An arginine projected from a helix at the rim of the binding site, its positive charge beside a hydrophobic patch of valine and leucine side chains. It belonged to the target, a polymerase nucleotidyl transferase domain-containing protein from Desulfoferula mesophilus.

Target sequence: MLESHQVVRASVFGSLARGEESPESDVDLLVDFGPNRKSLFDLQDLQDDLERVLARKVDLVLFNSIKPRLKPKILAEQIPVL

Starting antibody Fv: VH: QVQLVQSGAEVKKPGSSVKVSCKASGGSIKSHHISWVRQAPGQGLEWMGWILSILRIRNYAQKFQGRVIITADESSNTAYMELNSLKSEDTAVYYCAKDNFPIFLFLMTGEDDDEEIWGQGTMVTVSS VL: DIVLTQTPLSLPVSLGDQASISCRSSQSLVDSKGNNLLHWYLQKPGQSPKLLIYKASNRASGVPDRFSGSGSGTDFTLKISRVEAEDLGVYFCSQDYDRQPITFGAGTKLELK

All structures and binding effects were evaluated with a computer model, not measured. Residues were numbered sequentially along each chain, without an antibody numbering scheme.

Initially, that arginine, R52, formed a salt bridge with light-chain D31. The heavy-chain CDR-H2 loop covered target L16, L54 and V81, while CDR-H3 reached across target H5, V7, L50 and L82. Each mutant was compared with the parent sequence, the best design up to that point.

## Mutant 1: CDR-H3

Heavy-chain F104L/F106L/M108R/G110N was predicted to bind more tightly and became the parent sequence. Heavy-chain L106 kept the phenylalanine's contacts with target H5 and D49, adding packing against L50 and a backbone hydrogen bond to H5. The smaller side chain may have let the backbones approach, although no mutation was tested alone. Heavy-chain positions 104 and 108 stayed against target L82, and heavy-chain N110 made no lasting contact.

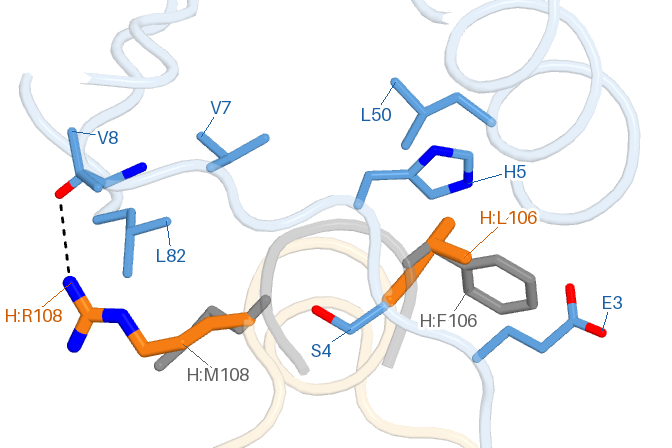
Heavy-chain F106L/M108R near target H5, L50 and L82, with old side chains gray, new ones orange and target residues blue. Dashes in these pictures mark polar contacts in a single prediction; the text follows the consensus of the predictions, so the two can differ.

## Mutant 2: CDR-L1 and CDR-L3

Light-chain L37F/Y97K/R99Y was computed to be favorable and was carried forward. Light-chain F37 and Y99 packed against target R52, as their predecessors had not, and Y99 preserved the contact with target V53. Light-chain position 97 lost its backbone hydrogen bond to R52, while neighboring D96 gained one. Aromatic rings pair well with arginine's flat, charged group, which may have outweighed lost heavy-chain contacts with target L16 and E21.

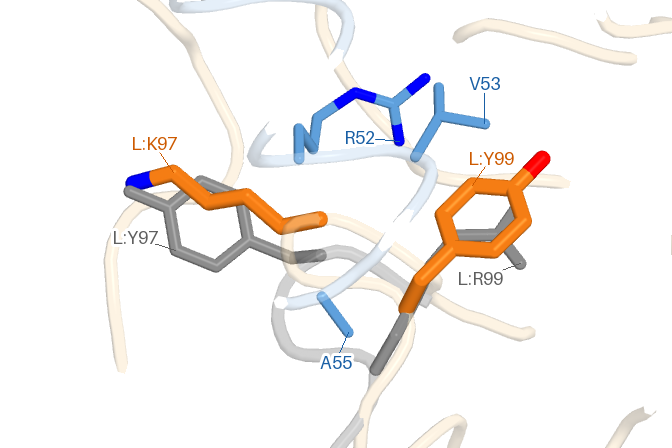
Light-chain R99Y/Y97K beside target R52, V53 and A55.

## Mutant 3: CDR-H2, CDR-H3 and CDR-L3

Heavy-chain N59V/I103W with light-chain D98Q/Y99E was predicted to bind far more weakly and was discarded. No reliable complex emerged. Valine could not reproduce the side-chain hydrogen bond from heavy-chain N59 to target R56, and glutamate lacked the ring that light-chain Y99 had laid against target R52 and V53. Either loss, or the bulky tryptophan, could have contributed.

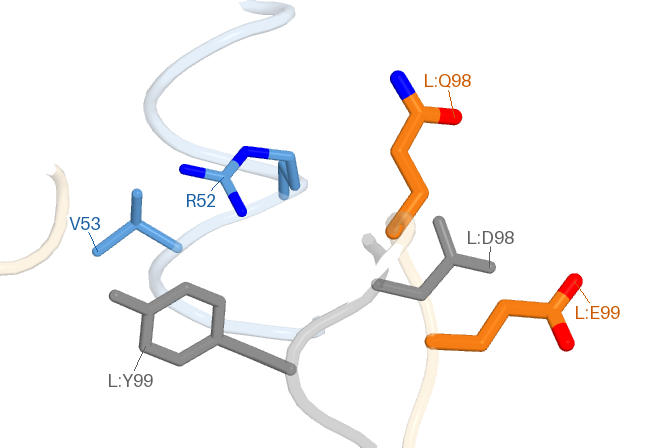
Light-chain Y99E/D98Q superimposed on the parent pose, near target R52 and V53.

## Mutant 4: CDR-H1, CDR-H3 and CDR-L3

Combining heavy-chain I29F/T109G with light-chain Q100R was computed to be favorable, and all were retained. Light-chain R100 packed against target A55, which glutamine had only grazed, and heavy-chain N59 gained a hydrogen bond to the target L54 backbone. These gains apparently offset the loss of heavy-chain T109's hydrogen bonds to target S4. Heavy-chain position 29 remained outside the interface.

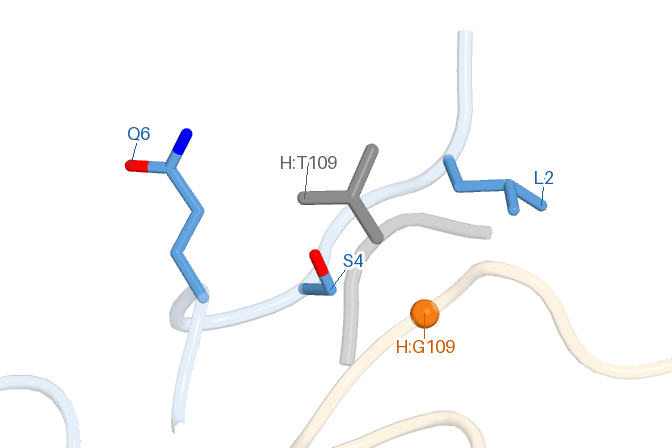
Heavy-chain T109G beside target L2, S4 and Q6.

## Mutant 5: CDR-H2 and CDR-H3

Much weaker binding was predicted for heavy-chain L55I/R58G/L106E, so the parent sequence stood. Heavy-chain E106 lost leucine's contacts with target H5, D49 and L50, the pose shifted, and heavy-chain L107 lost its backbone bonds to target Q6 and V7. A carboxylate was probably ill suited beside acidic D49 and nonpolar L50. Heavy-chain I55 traded target V81 for V12, while heavy-chain G58 kept the backbone bond to target R56.

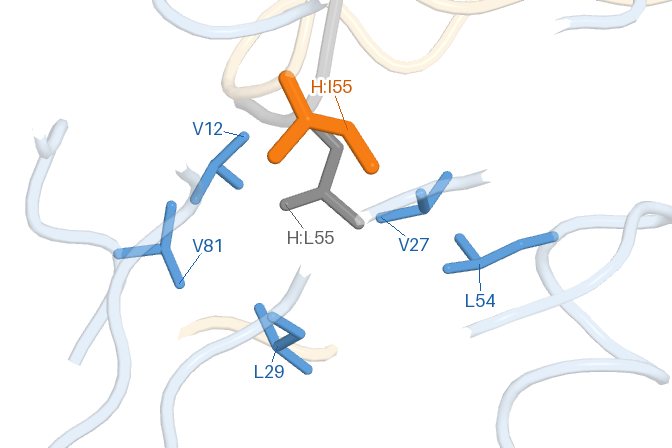
Heavy-chain L55I among target V12, L54 and V81.

## Mutant 6: CDR-H3 and CDR-L3

Heavy-chain L106Q with light-chain Y99W was computed to be strongly unfavorable and was set aside. Heavy-chain Q106 merely brushed the target's N-terminus, and the loop's backbone pairing with target H5, Q6 and V7 disappeared again. Since glutamine is neutral, this suggested a need for hydrophobic character at position 106. However, light-chain W99 also lost tyrosine's packing against target R52, so the cause was not isolated.

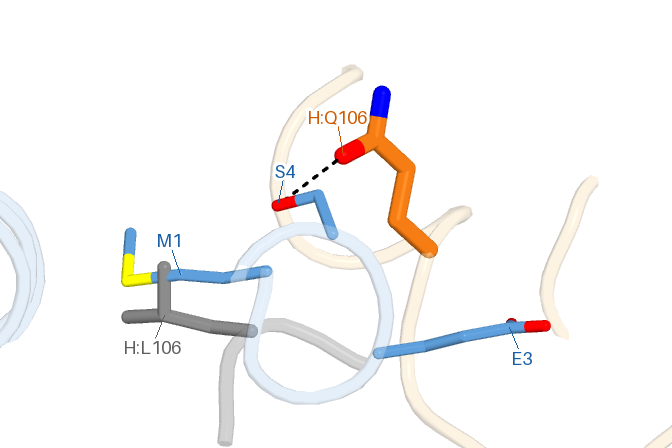
Heavy-chain L106Q near target M1, E3 and S4, with the parent superimposed on the new pose.

## Mutant 7: CDR-H2 and CDR-L1

With heavy-chain L52G/L55I and light-chain F37S, the antibody was predicted to bind far more weakly, and the mutations were dropped. It could not be placed with confidence. In the parent, heavy-chain L55 had rested on target L54 and V81, heavy-chain L52 had grazed L54, and light-chain F37 had met target R52. Glycine and serine plausibly removed too much packing surface.

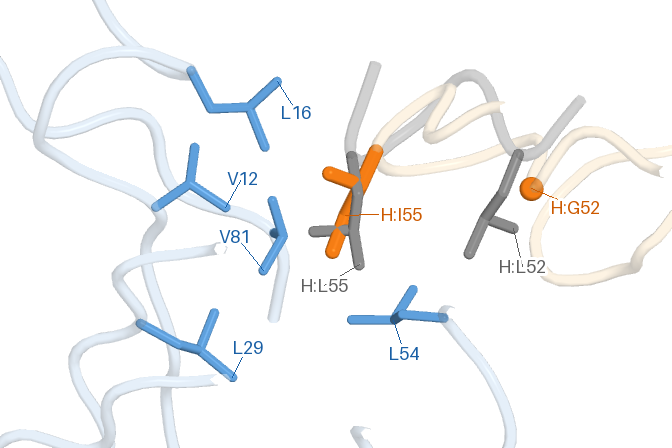
Heavy-chain L55I/L52G near target L16, L54 and V81.

## Mutant 8: CDR-H2 and CDR-H3

Heavy-chain I57Y/L106Y/L107N was computed to be highly unfavorable and was not kept. Without a dependable structure, only the parent offered clues. Heavy-chain I57 had nestled among target L16, V27, L54 and R56, and heavy-chain L107 against target V7 and L82. The tyrosines may have crowded their sites, while asparagine brought a polar amide to a nonpolar surface.

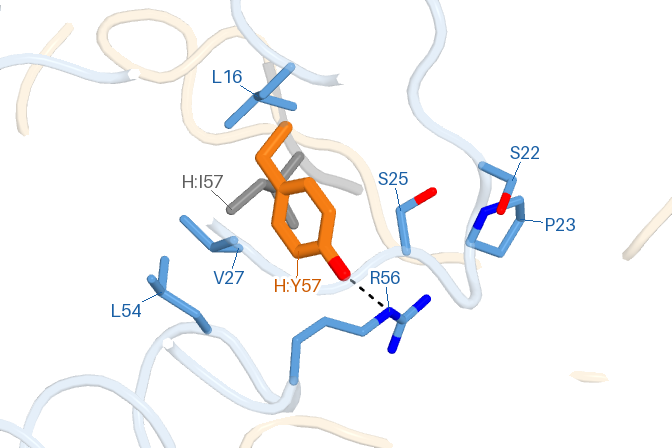
Heavy-chain I57Y among target L16, V27, L54 and R56.

## Mutant 9: CDR-H2 and CDR-H3

Tighter binding was predicted for heavy-chain R56G/N100K, which became the parent sequence. The contacts did not explain this result. Glycine gave up the heavy-chain arginine's hydrogen bond to the target L16 backbone, heavy-chain position 100 made no persistent contact before or after, and some packing against target L50 and R56 was lost.

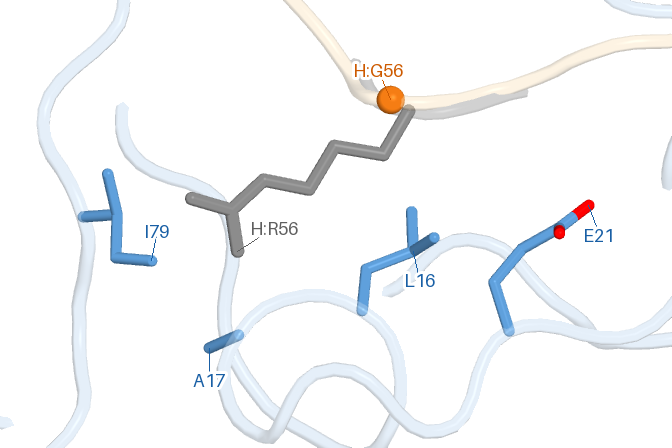
Heavy-chain R56G beside target L16, A17 and E21.

## Mutant 10: CDR-H3 and CDR-L3

Heavy-chain I103L/L106F with light-chain Y99R was predicted to bind more weakly and was rejected. Heavy-chain L103 loosened isoleucine's contact with target L50. Heavy-chain F106 lay against target D49, L50 and V53 but lacked the backbone bond to H5, while light-chain R99 put a positive charge near target R52. Both of these mutations restored starting residues, supporting, without proving, the value of leucine and tyrosine there.

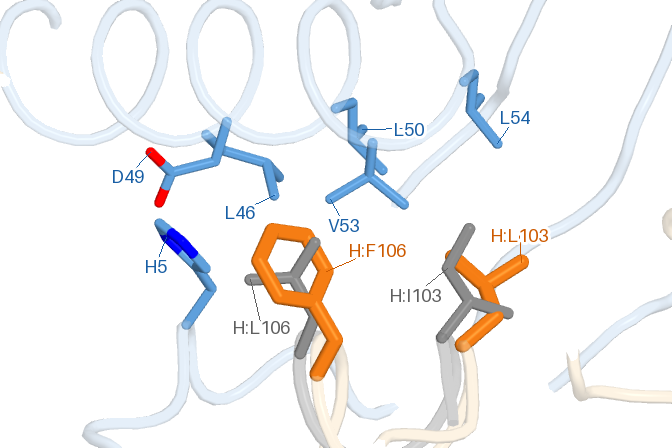
Heavy-chain L106F/I103L near target H5, D49, L50 and V53.

## Mutant 11: CDR-H2 and CDR-L3

The combination of heavy-chain G56A/I57V and light-chain D96G was computed to be unfavorable, leaving the parent sequence unchanged. Heavy-chain V57 touched target R56 instead of L16 and L54, perhaps being too short to span the hydrophobic patch. Light-chain G96 lost aspartate's salt bridge and backbone hydrogen bond to target R52, another plausible cost. Heavy-chain position 56 remained peripheral.

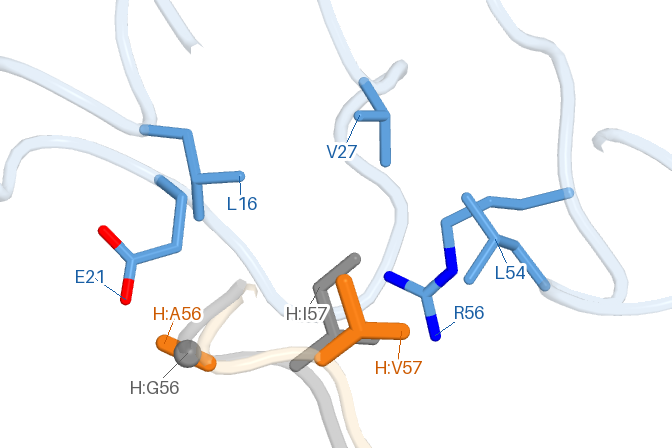
Heavy-chain I57V/G56A beside target L16, L54 and R56.

## Mutant 12: CDR-H2, CDR-H3 and CDR-L3

Heavy-chain I57K/I103G with light-chain Y99L was predicted to bind much more weakly and was abandoned. The bound arrangement was uncertain. Lysine would have brought a charge to target L16 and L54, glycine removed the side chain that had met target L50, and leucine replaced the aromatic ring beside target R52. Any of these might have destabilized the interface.

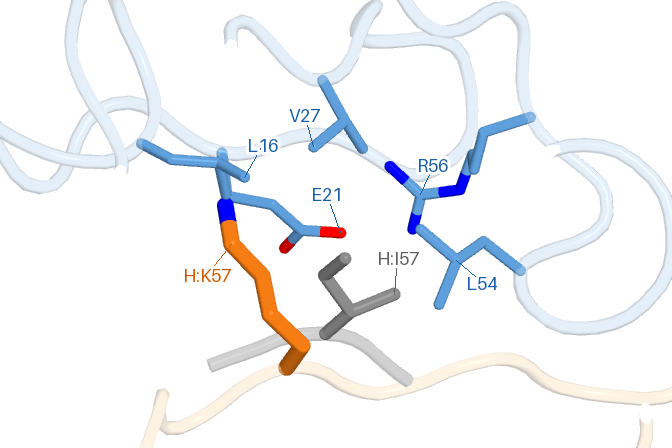
Heavy-chain I57K superimposed on the parent pose, near target L16, V27 and L54.

## Mutant 13: CDR-H3 and CDR-L3

A strongly unfavorable effect was computed for heavy-chain I103Q/G109N with light-chain Y99W, and none was retained. The pose shifted, heavy-chain position 103 moved from target L50 to V53, and heavy-chain L106 lost its backbone bond to target H5. Heavy-chain N109 found no stable partner. Light-chain W99 again kept target V53 but lost R52, suggesting that a larger ring could not substitute for tyrosine.

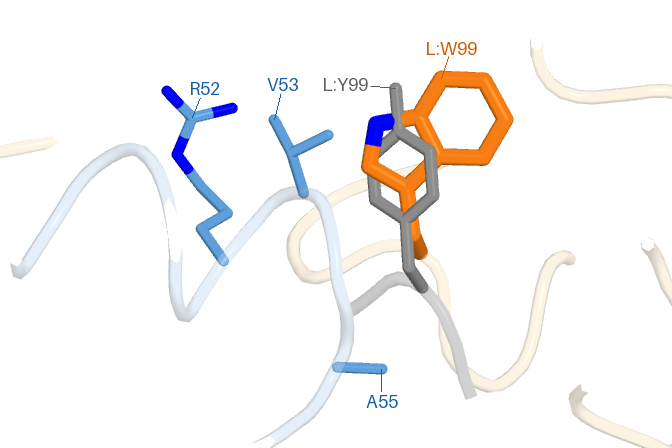
Light-chain Y99W beside target R52, V53 and A55.

## Mutant 14: CDR-H3

Heavy-chain L106F/D112K was predicted to bind more weakly, so the parent sequence was kept. Heavy-chain F106 still touched target D49 but lost both the packing and the backbone bond with H5. Heavy-chain position 112 had no regular target contact in either form, making phenylalanine the likelier cause, although the charge reversal could have acted indirectly.

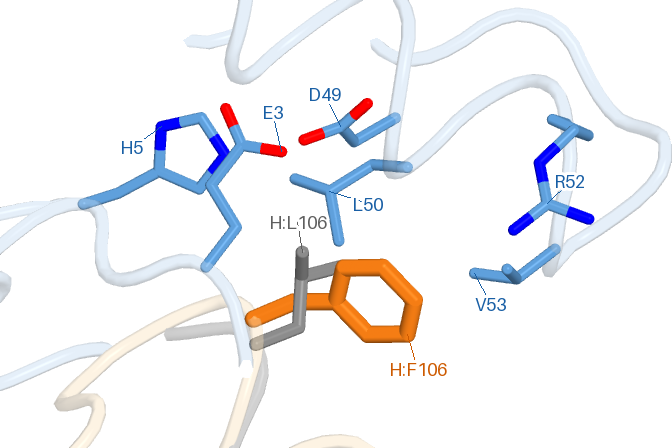
Heavy-chain L106F near target H5, D49 and L50.

## Mutant 15: CDR-H2, CDR-H3 and CDR-L1

Heavy-chain L55P/R108P with light-chain F37S was computed to be very unfavorable and was discarded. No trustworthy pose was obtained. Proline restricts the backbone and lacks an amide hydrogen, so it may have disturbed heavy-chain L55's fit against target L54 and V81, or heavy-chain R108's backbone bond to target S4. Serine again removed a ring from beside target R52.

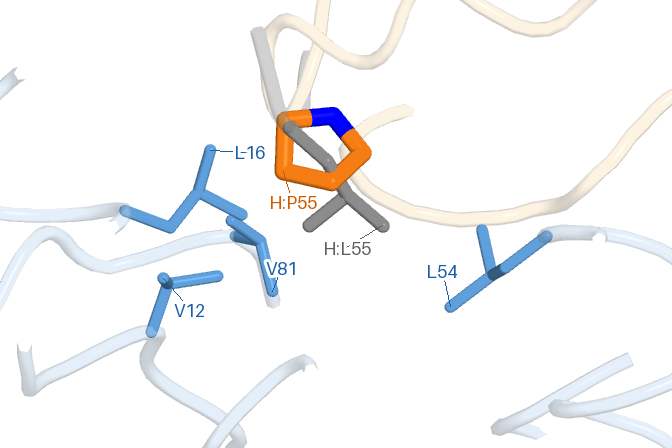
Heavy-chain L55P among target V12, L16, L54 and V81.

## The resulting design

Mutant 9, which also carried the mutations of mutants 1, 2 and 4, was the best overall. Its interface was modelled with confidence, and it was predicted to bind far more tightly than the starting antibody.

Final sequence: VH: QVQLVQSGAEVKKPGSSVKVSCKASGGSFKSHHISWVRQAPGQGLEWMGWILSILGIRNYAQKFQGRVIITADESSNTAYMELNSLKSEDTAVYYCAKDKFPILLLLRGNEDDDEEIWGQGTMVTVSS VL: DIVLTQTPLSLPVSLGDQASISCRSSQSLVDSKGNNFLHWYLQKPGQSPKLLIYKASNRASGVPDRFSGSGSGTDFTLKISRVEAEDLGVYFCSQDKDYRPITFGAGTKLELK

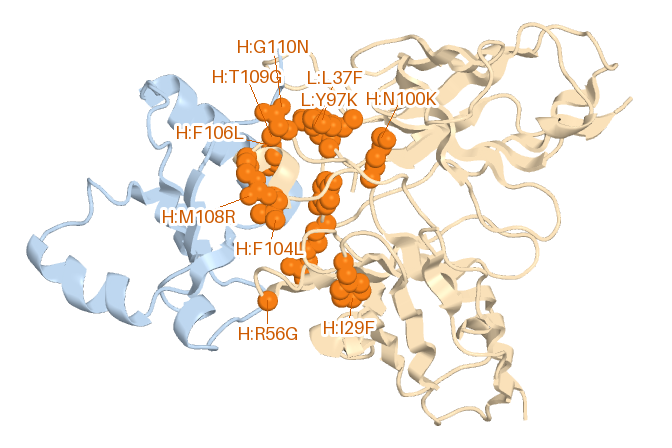
The final complex, with the target pale blue, the antibody pale orange and side chains differing from the start as orange spheres.

The predictions favored aliphatic side chains over the target's hydrophobic surface: heavy-chain L55 and I57 against target L16, L54 and V81, and heavy-chain I103 against target L50. They also favored heavy-chain L106 and L107, which combined packing with backbone hydrogen bonds along target H5 to V7. Around target R52, the preferred arrangement joined the aromatic rings of light-chain F37 and Y99 with the negative charge of light-chain D96.

Because mutations were always made in groups, these individual preferences remained inferences. Within that limit, the predictions argued against polar or aromatic residues at heavy-chain 106, changes of size or charge at heavy-chain 57, and prolines at heavy-chain 55 and 108. On the light chain, they disfavored stripping the ring from position 37 or the carboxylate from position 96, and placing tryptophan or a positive charge at position 99, beside target R52.